A glutamine on a short helix, surrounded by leucines and alanines, marks the site on this target, an SRCR domain-containing protein from a chordate. The binder is a 63-residue miniprotein. Nothing here is measured: structures and outcomes alike are computed predictions.

Target: LVCQCLFLLTSGITLVGHDSERRVRVSPCEDAGCYSRIINYNLASLDQLRALTEASESCDQFVRLECRHIRFLKEQWGWWVSRDGFKIQSWGGTPTDSGKCACGERGDCALGLSSCNCDANDNVWRSDEGFLSDKSSLPVKEVRFGDTRDVPVEIAFHSIGKLRCWGQS

Starting binder: GKYAFNFAAYEVEEKDITPEGVKRLVAEALEEMRKENGTAQIISYDLDPEKKRLTILYKIEIN

The two are predicted to dock like this:
């Protein structure tokens, strides 16, 4: 047997990488959710990733959206898709399906926005980021965005972290 | 005890893609895992015959 062991064990944390860890530009498109990026995890099937999450006490996964002149969660222009295929309208740093990004949860979004910095729809570069921590919905299967048609004014980039799991449930 | 979970992936030969072959390969992999950490236990395994890949989820005790 020749092992191709690509997962890193550090202090009891299991890390699962994929093809979307780097900063990726959202391809221009007009309609809500028209952009789709399916995330292909290294070496493990979604069924095995489900098994990892079920065996682990905790899991999380980092998500970051960088944006200019777009809309995101407030009017349902974007979302992510759980491992079981459910549309989730929240970003990292918030409860699942909150309709908010972390700044909305804290109450400190730009321009007094209630949901996300990336809902600003103005000419200022902004971002929303944080960890998704509901392991029953992880890993992220897919991300969806829209409102990026008017290049170069409307633009966005996503960065999705490794799945991280630790502890024994 | 504190535990960690890990994946190991193996490239397999087509001749070993049989029920008996897979069981033997899993047993061999466990023996190798236990040489590194005697507490290794297999949680699940998956064979992808198209990619000729055996993937094993296992746990070990750590500090």
């Amino acid at each position: 047997l020749v092992c191709q062991c690509l997962f890193l064990l550090t202090s009891g944390i299991t890390l699962v990488g994929h093809d979307s860890e780097r900063r990726v530009r959202v391809s221009p498109c007009e309609d809500a959710g028209c952009y789709s990026r399916i995330i292909n995890y290294n070496l493990a099937s979604l069924d095995q990733l489900r098994a990892l999450t079920e065996a682990s006490e905790s899991c999380d996964q980092f998500v970051r959206l960088e944006c200019r002149h777009i809309r995101f969660l407030k009017e349902q222009w974007g979302w992510w898709v759980s491992r079981d295929g459910f549309k989730i309208q929240s970003w990292g740093g918030t409860p699942t399906d909150s309709g908010k990004c972390a700044c909305g949860e804290r109450g400190d979004c730009a321009l007094g926005l209630s949901s996300c910095n990336c809902d600003a729809n103005d000419n200022v570069w902004r971002s929303d980021e944080g960890f998704l921590s509901d392991k029953s919905s992880l890993p992220v299967k897919e991300v969806r965005f829209g409102d990026t048609r008017d290049v170069p004014v409307e633009i966005a980039f996503h960065s999705i972290g490794k799945l991280r799991c630790w502890g024994q449930s | 005890g504190k535990y960690a979970f890990n994946f190991a992936a193996y490239e397999v030969e087509e001749k070993d893609i049989t029920p008996e072959g897979v069981k033997r390969l899993v047993a061999e992999a466990l023996e190798e895992m236990r040489k590194e950490n005697g507490t290794a236990q297999i949680i699940s395994y998956d064979l992808d015959p198209e990619k000729k890949r055996l993937t094993i989820l296992y746990k070990i005790e750590i500090n």

That glutamine is the target's Q48, and the binder's second and third strands meet it. The binder's first strand runs between the target's helical patch and its N-terminal segment. Each mutant is made from the template, the best design so far, and compared with it. Mutations always refer to the binder.

## Along the first strand

How would A4R+F5V+Y10H change engagement with the target? Binder A4 rests on target G12, F5 on L52, A55 and Q168 with a backbone hydrogen bond to T14, and Y10 on L1, V2 and C3.

Predicted engagement weakens, and no reliable pose emerges. Shrinking two aromatic rings or crowding the glycine could each be responsible.

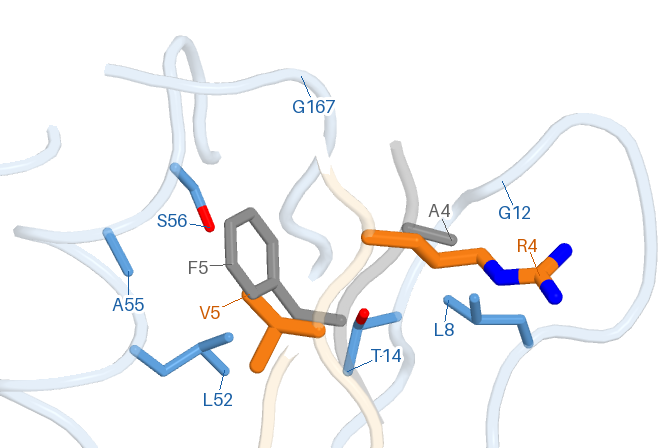
F5V and A4R near target G12, T14, L52 and A55, with old side chains gray, new ones orange and target residues blue. Throughout, dashed lines are the polar contacts of just the one model drawn; the text follows the consensus of the predictions, so the two can differ.

## Two charges and an amide

What would you anticipate from F7D+A8N+E28K? Binder F7 nestles among target A44, Q48, L49 and L52. A8 grazes C3 and C5, and E28, on the binder's helix, grazes L1.

A predicted decline, again without a dependable pose. Aspartate in a greasy pocket is the obvious suspect, though it is not tested alone.

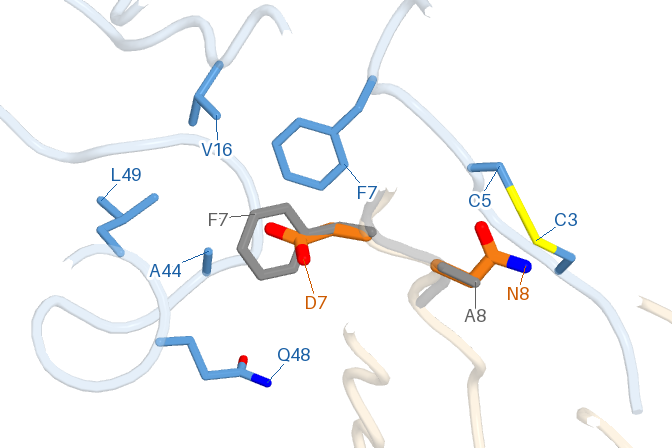
F7D and A8N, laid onto the template's pose, near target C3, C5, A44, Q48 and L49.

## The second and third strands

How would you describe the impact of S44N+D46E+I60Y? On the second strand, binder S44 brushes target Q48 and A51, and D46 leans on Q48. I60, on the third, has no lasting contact.

Strongly positive, the model says, and this becomes the template. N44 hydrogen-bonds to target Q48, and E46 to S45, despite sitting near the like-charged D47. Y60 makes no steady contact. The new bonds plausibly help, but the credit cannot be divided.

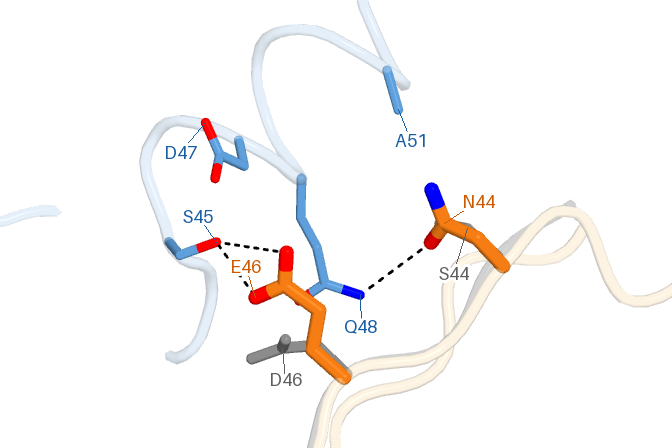
D46E and S44N beside target S45, D47, Q48 and A51.

## Arginine at position 6

Does N6R weaken or strengthen the grip? Binder N6, on the first strand, has no consistent target partner.

It greatly weakens the predicted grip, leaving no trustworthy pose. Lost contacts cannot explain this; perhaps a long, charged side chain suits the nearby hydrophobic segment poorly.

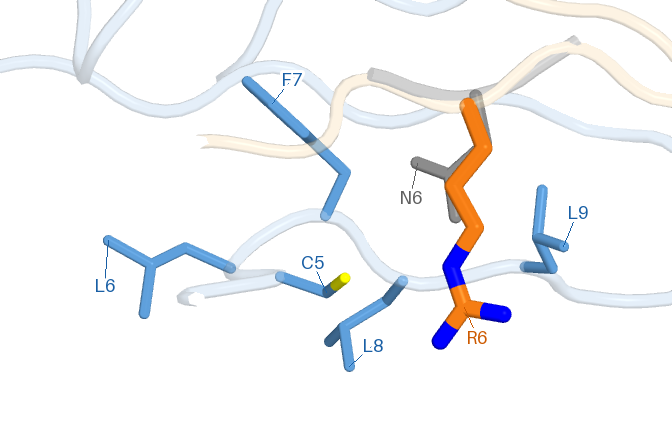
N6R near target C5 through L9.

## A leucine isomer

True or false: L57I strengthens binding. Binder L57, on the third strand, lies against target A51 and L52.

False; predicted binding gets much weaker and the pose is uncertain. Isoleucine is just as greasy but branches closer to the backbone, so shape probably matters here.

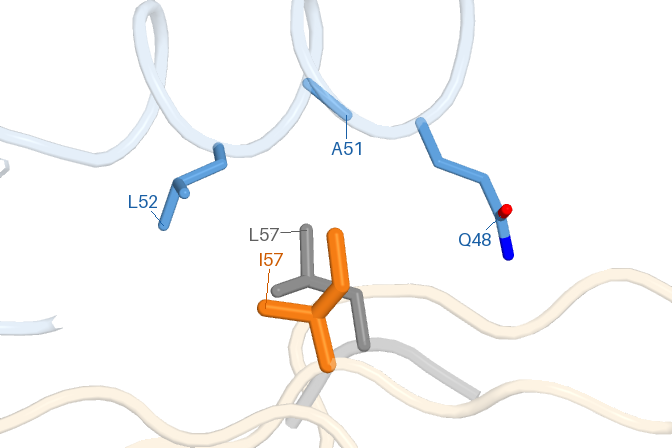
L57I beside target Q48, A51 and L52.

## Moving a ring

Tighter or looser after F5I+N6F+D48N? Binder F5 covers target L52, A55 and Q168, while binder N6 and D48 lack steady contacts.

Much looser in the prediction, with no convincing pose. Losing the F5 ring may hurt, but the other mutations could too.

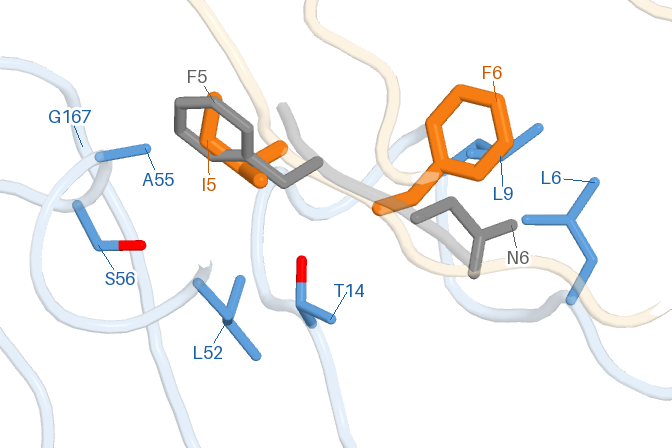
F5I and N6F near target L6, L9, T14, L52 and A55.

## A ring and two glutamines

How would N44F+R53Q+Y60Q change engagement? Binder N44 hydrogen-bonds to target Q48, R53 rests on L43, and Y60 has no regular partner.

Modelled engagement weakens sharply. F44 lies against target D47, Q48 and A51 without the hydrogen bond, Q53 only skims L43, and Q60 skims L8. The first strand gains contacts with target L6, L8 and S56, which apparently cannot make up for the changes.

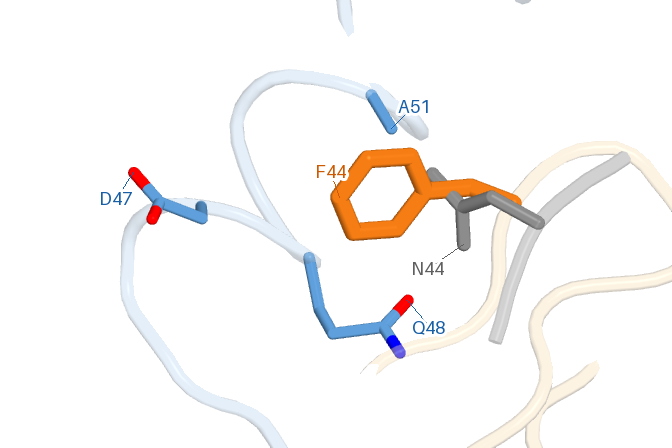
N44F beside target D47, Q48 and A51.

## One methyl group

What would you anticipate from T55S? Binder T55, on the third strand, hydrogen-bonds to the backbone of target L43. It also presses against Q48 and bonds to it through its own backbone.

A steep predicted decline, with no settled pose. Serine keeps the hydroxyl, so threonine's methyl probably supplies packing or holds that hydroxyl in place.

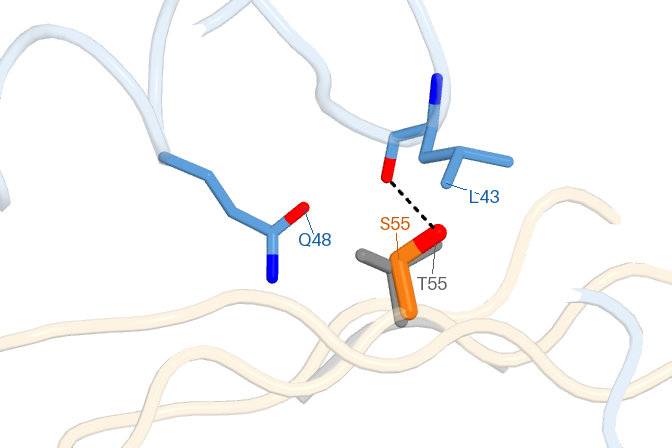
T55S beside target L43 and Q48.

## Phenylalanine at position 6

What is the impact of N6F alone? Binder N6 makes no lasting contact in this template.

Very negative, most likely, and the model finds no reliable pose. Since arginine fares similarly, bulk may matter more than charge.

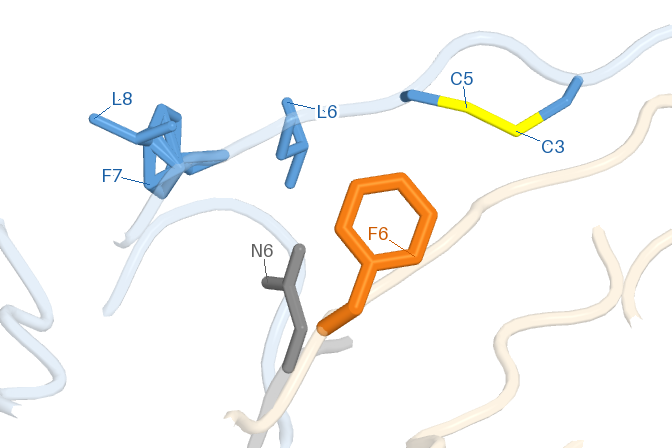
N6F near target C3, C5, L6, F7 and L8.

## A larger side chain at 9

Does A9I weaken or strengthen the grip? Binder A9 touches target Q4 and L43 and shares a backbone-to-backbone hydrogen bond with Q4.

It weakens the predicted grip. I9 keeps L43 but loses Q4, while binder R53 trades its L43 contact for a bond to the backbone of target N42. The larger side chain may push the two backbones apart.

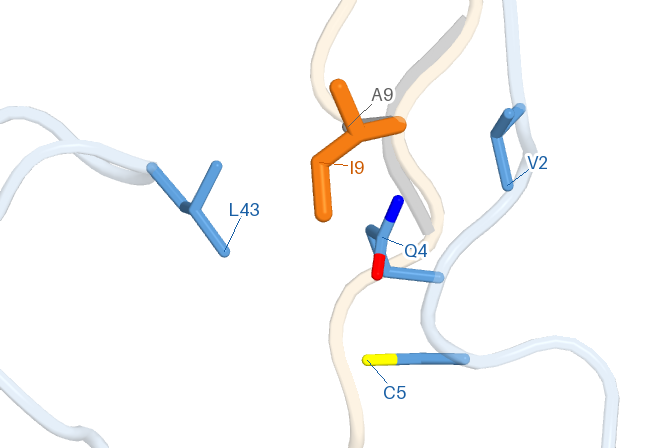
A9I near target V2, Q4, C5 and L43.

## Leucine at position 46

True or false: E46L strengthens binding. Binder E46 bonds to target S45 and leans on Q48, close to the acidic D47.

False; computed binding gets far weaker, with no credible pose. Leucine removes the charge but also all hydrogen-bonding ability, which probably suits this polar patch badly.

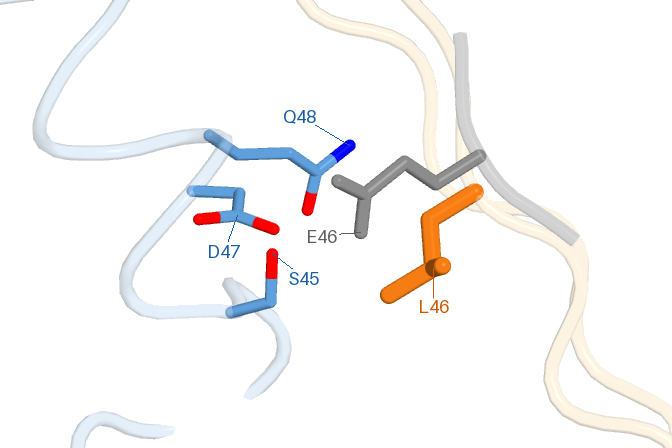
E46L beside target S45, D47 and Q48.

## Asparagine at position 46

Tighter or looser after E46N? The same binder glutamate is replaced, with its bond to target S45 and its proximity to D47.

Tighter, by prediction, and this is the new template. N46 rests on target S45 and Q48 without the hydrogen bond, and binder R53 gains a bond to the backbone of target N42. A neutral amide likely relieves repulsion while keeping the surface polar.

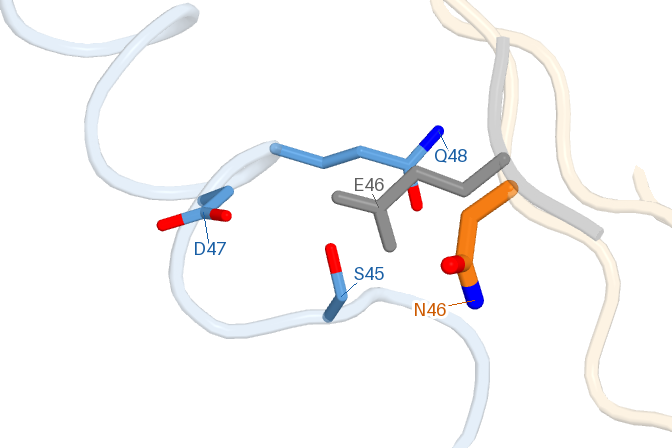
E46N beside target S45, D47 and Q48.

## Arginine in a new setting

How would N6R change engagement now? In this template, binder N6 touches target L9.

Predicted engagement weakens greatly. R6 lies against target L8 instead, apparently a poor exchange.

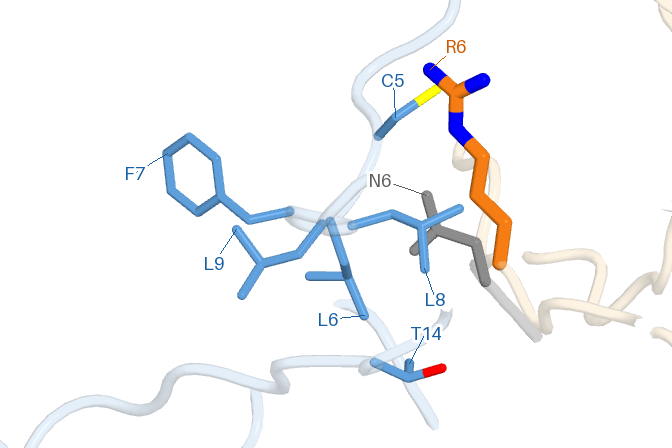
N6R near target C5 through L9 and T14.

## Threonine at position 3

What would you anticipate from Y3T? Binder Y3, early in the first strand, rests on target Q168.

A predicted improvement, which is carried forward. T3 keeps the contact and adds a hydrogen bond to target Q168. The shorter side chain probably puts its hydroxyl where the glutamine can use it.

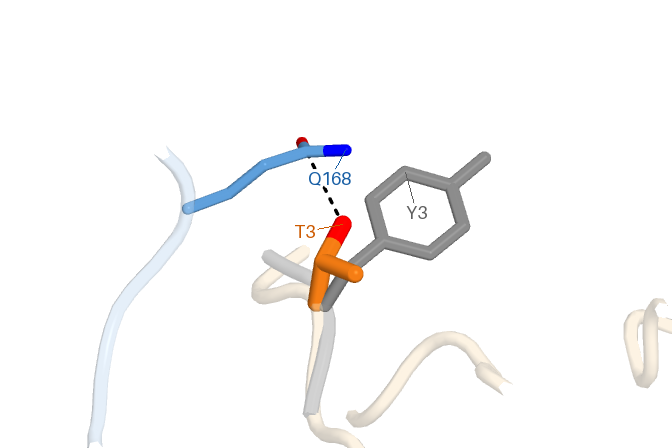
Y3T beside target Q168.

## Position 6 alongside T3

What is the impact of N6R here? Binder N6 now hydrogen-bonds to the backbone of target L6.

Negative, most likely. R6 touches target L6 and L9 and bonds to the backbone of target F7, but binder T55 loses contact with target A44. Accommodating arginine may disturb the fit elsewhere.

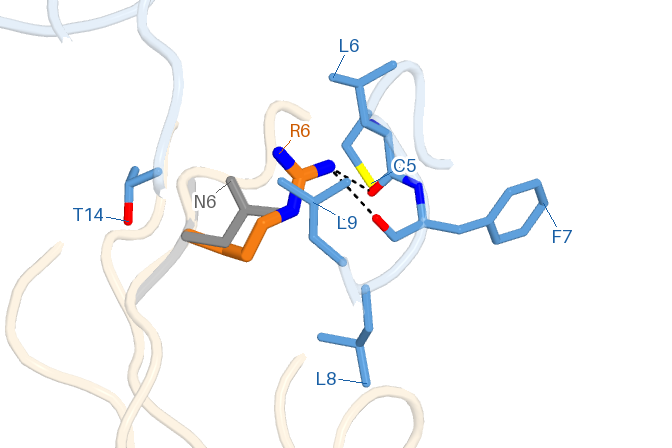
N6R near target L6, F7 and L9.

## A charge reversal in a loop

Does E13K weaken or strengthen the grip? Binder E13 sits in a loop with no steady target contact.

Neither; the predicted grip is essentially unchanged, and the template stays. K13 makes no contact either. The backbone bond between binder A9 and target Q4 disappears, so losing that bond may not by itself explain the A9I result.

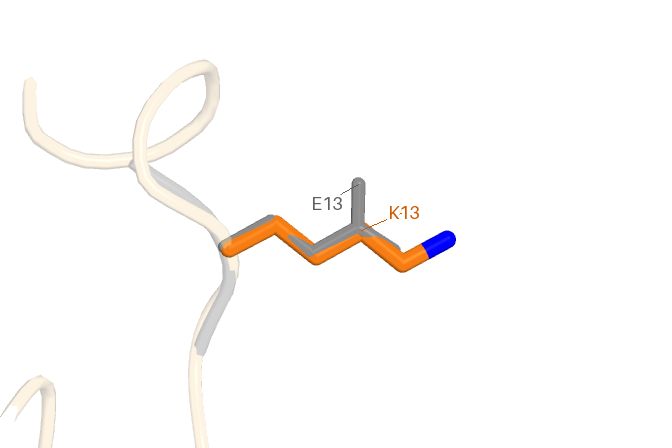
E13K, with no target residue close enough to draw.

## Strands and helix together

True or false: N6R+P19E+N46E strengthens binding. Binder N6 bonds to the backbone of target L6, P19 on the helix has no target partner, and N46 leans on Q48.

False; predicted binding gets much weaker. R6 merely brushes target L6 and L8, E19 finds no partner, and E46 regains S45 along with the like charge of D47. Binder R53 loses its bond to target N42, and T55 its contact with A44. Both R6 and E46 are disfavored in single comparisons, so both may contribute.

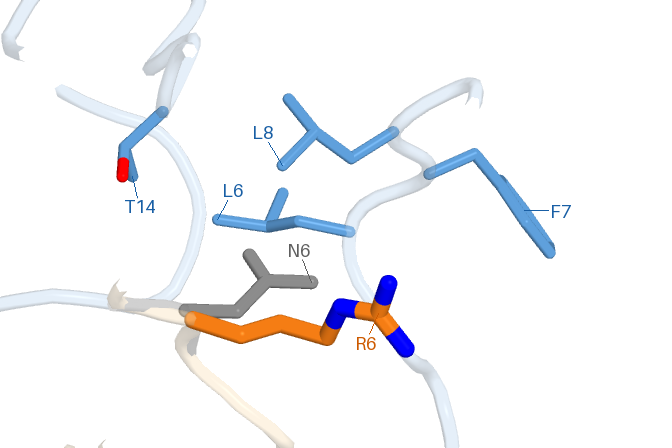
N6R near target L6, F7, L8 and T14.

## Threonine at position 44

Tighter or looser after N44T? Binder N44 hydrogen-bonds to target Q48.

Far looser, the model predicts. T44 only grazes target Q48 and A51, and the binder's R53 and T55 again lose N42 and A44. Like the original serine, threonine seems too short to make asparagine's bond.

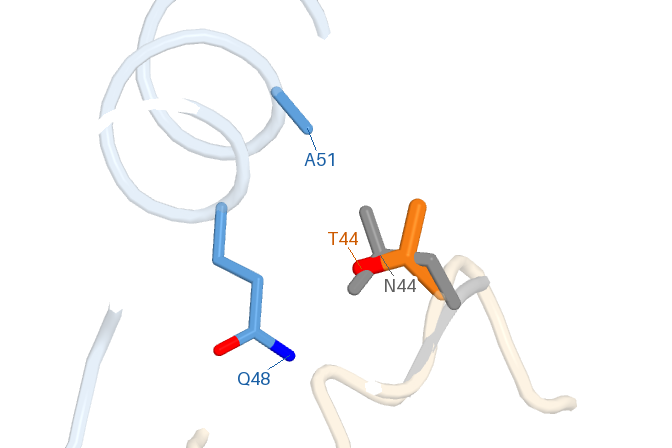
N44T beside target Q48 and A51.

## What the target wants

The best design carries Y3T+S44N+D46N+I60Y relative to the start. Its predicted binding is far better, with a confidently modelled interface in which binder Y60 now touches target L8.

Final binder: GKTAFNFAAYEVEEKDITPEGVKRLVAEALEEMRKENGTAQIINYNLDPEKKRLTILYKYEIN

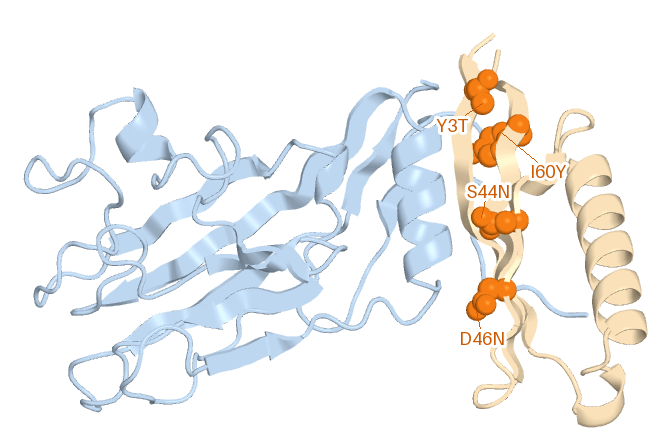
The final complex, target pale blue and binder pale orange, with side chains that differ from the start as orange spheres.

The predictions favor a hydrophobic center: binder F5, F7 and L57 against the target's helical patch around L52, and Y10 against its N-terminus. Leucine's shape matters at 57; the aromatic rings are changed only in combination, so their individual importance is less certain.

Around target Q48, they favor precisely sized, neutral polar side chains: asparagine at binder positions 44 and 46, and threonine at 55. Along the first strand, they prefer threonine at 3 for target Q168, asparagine at 6 and a small alanine at 9.

They disfavor bulk at binder positions 6 and 9, glutamate or leucine at 46 beside target D47, and even modest swaps at 44, 55 and 57. Extra contacts alone do not guarantee better predicted binding.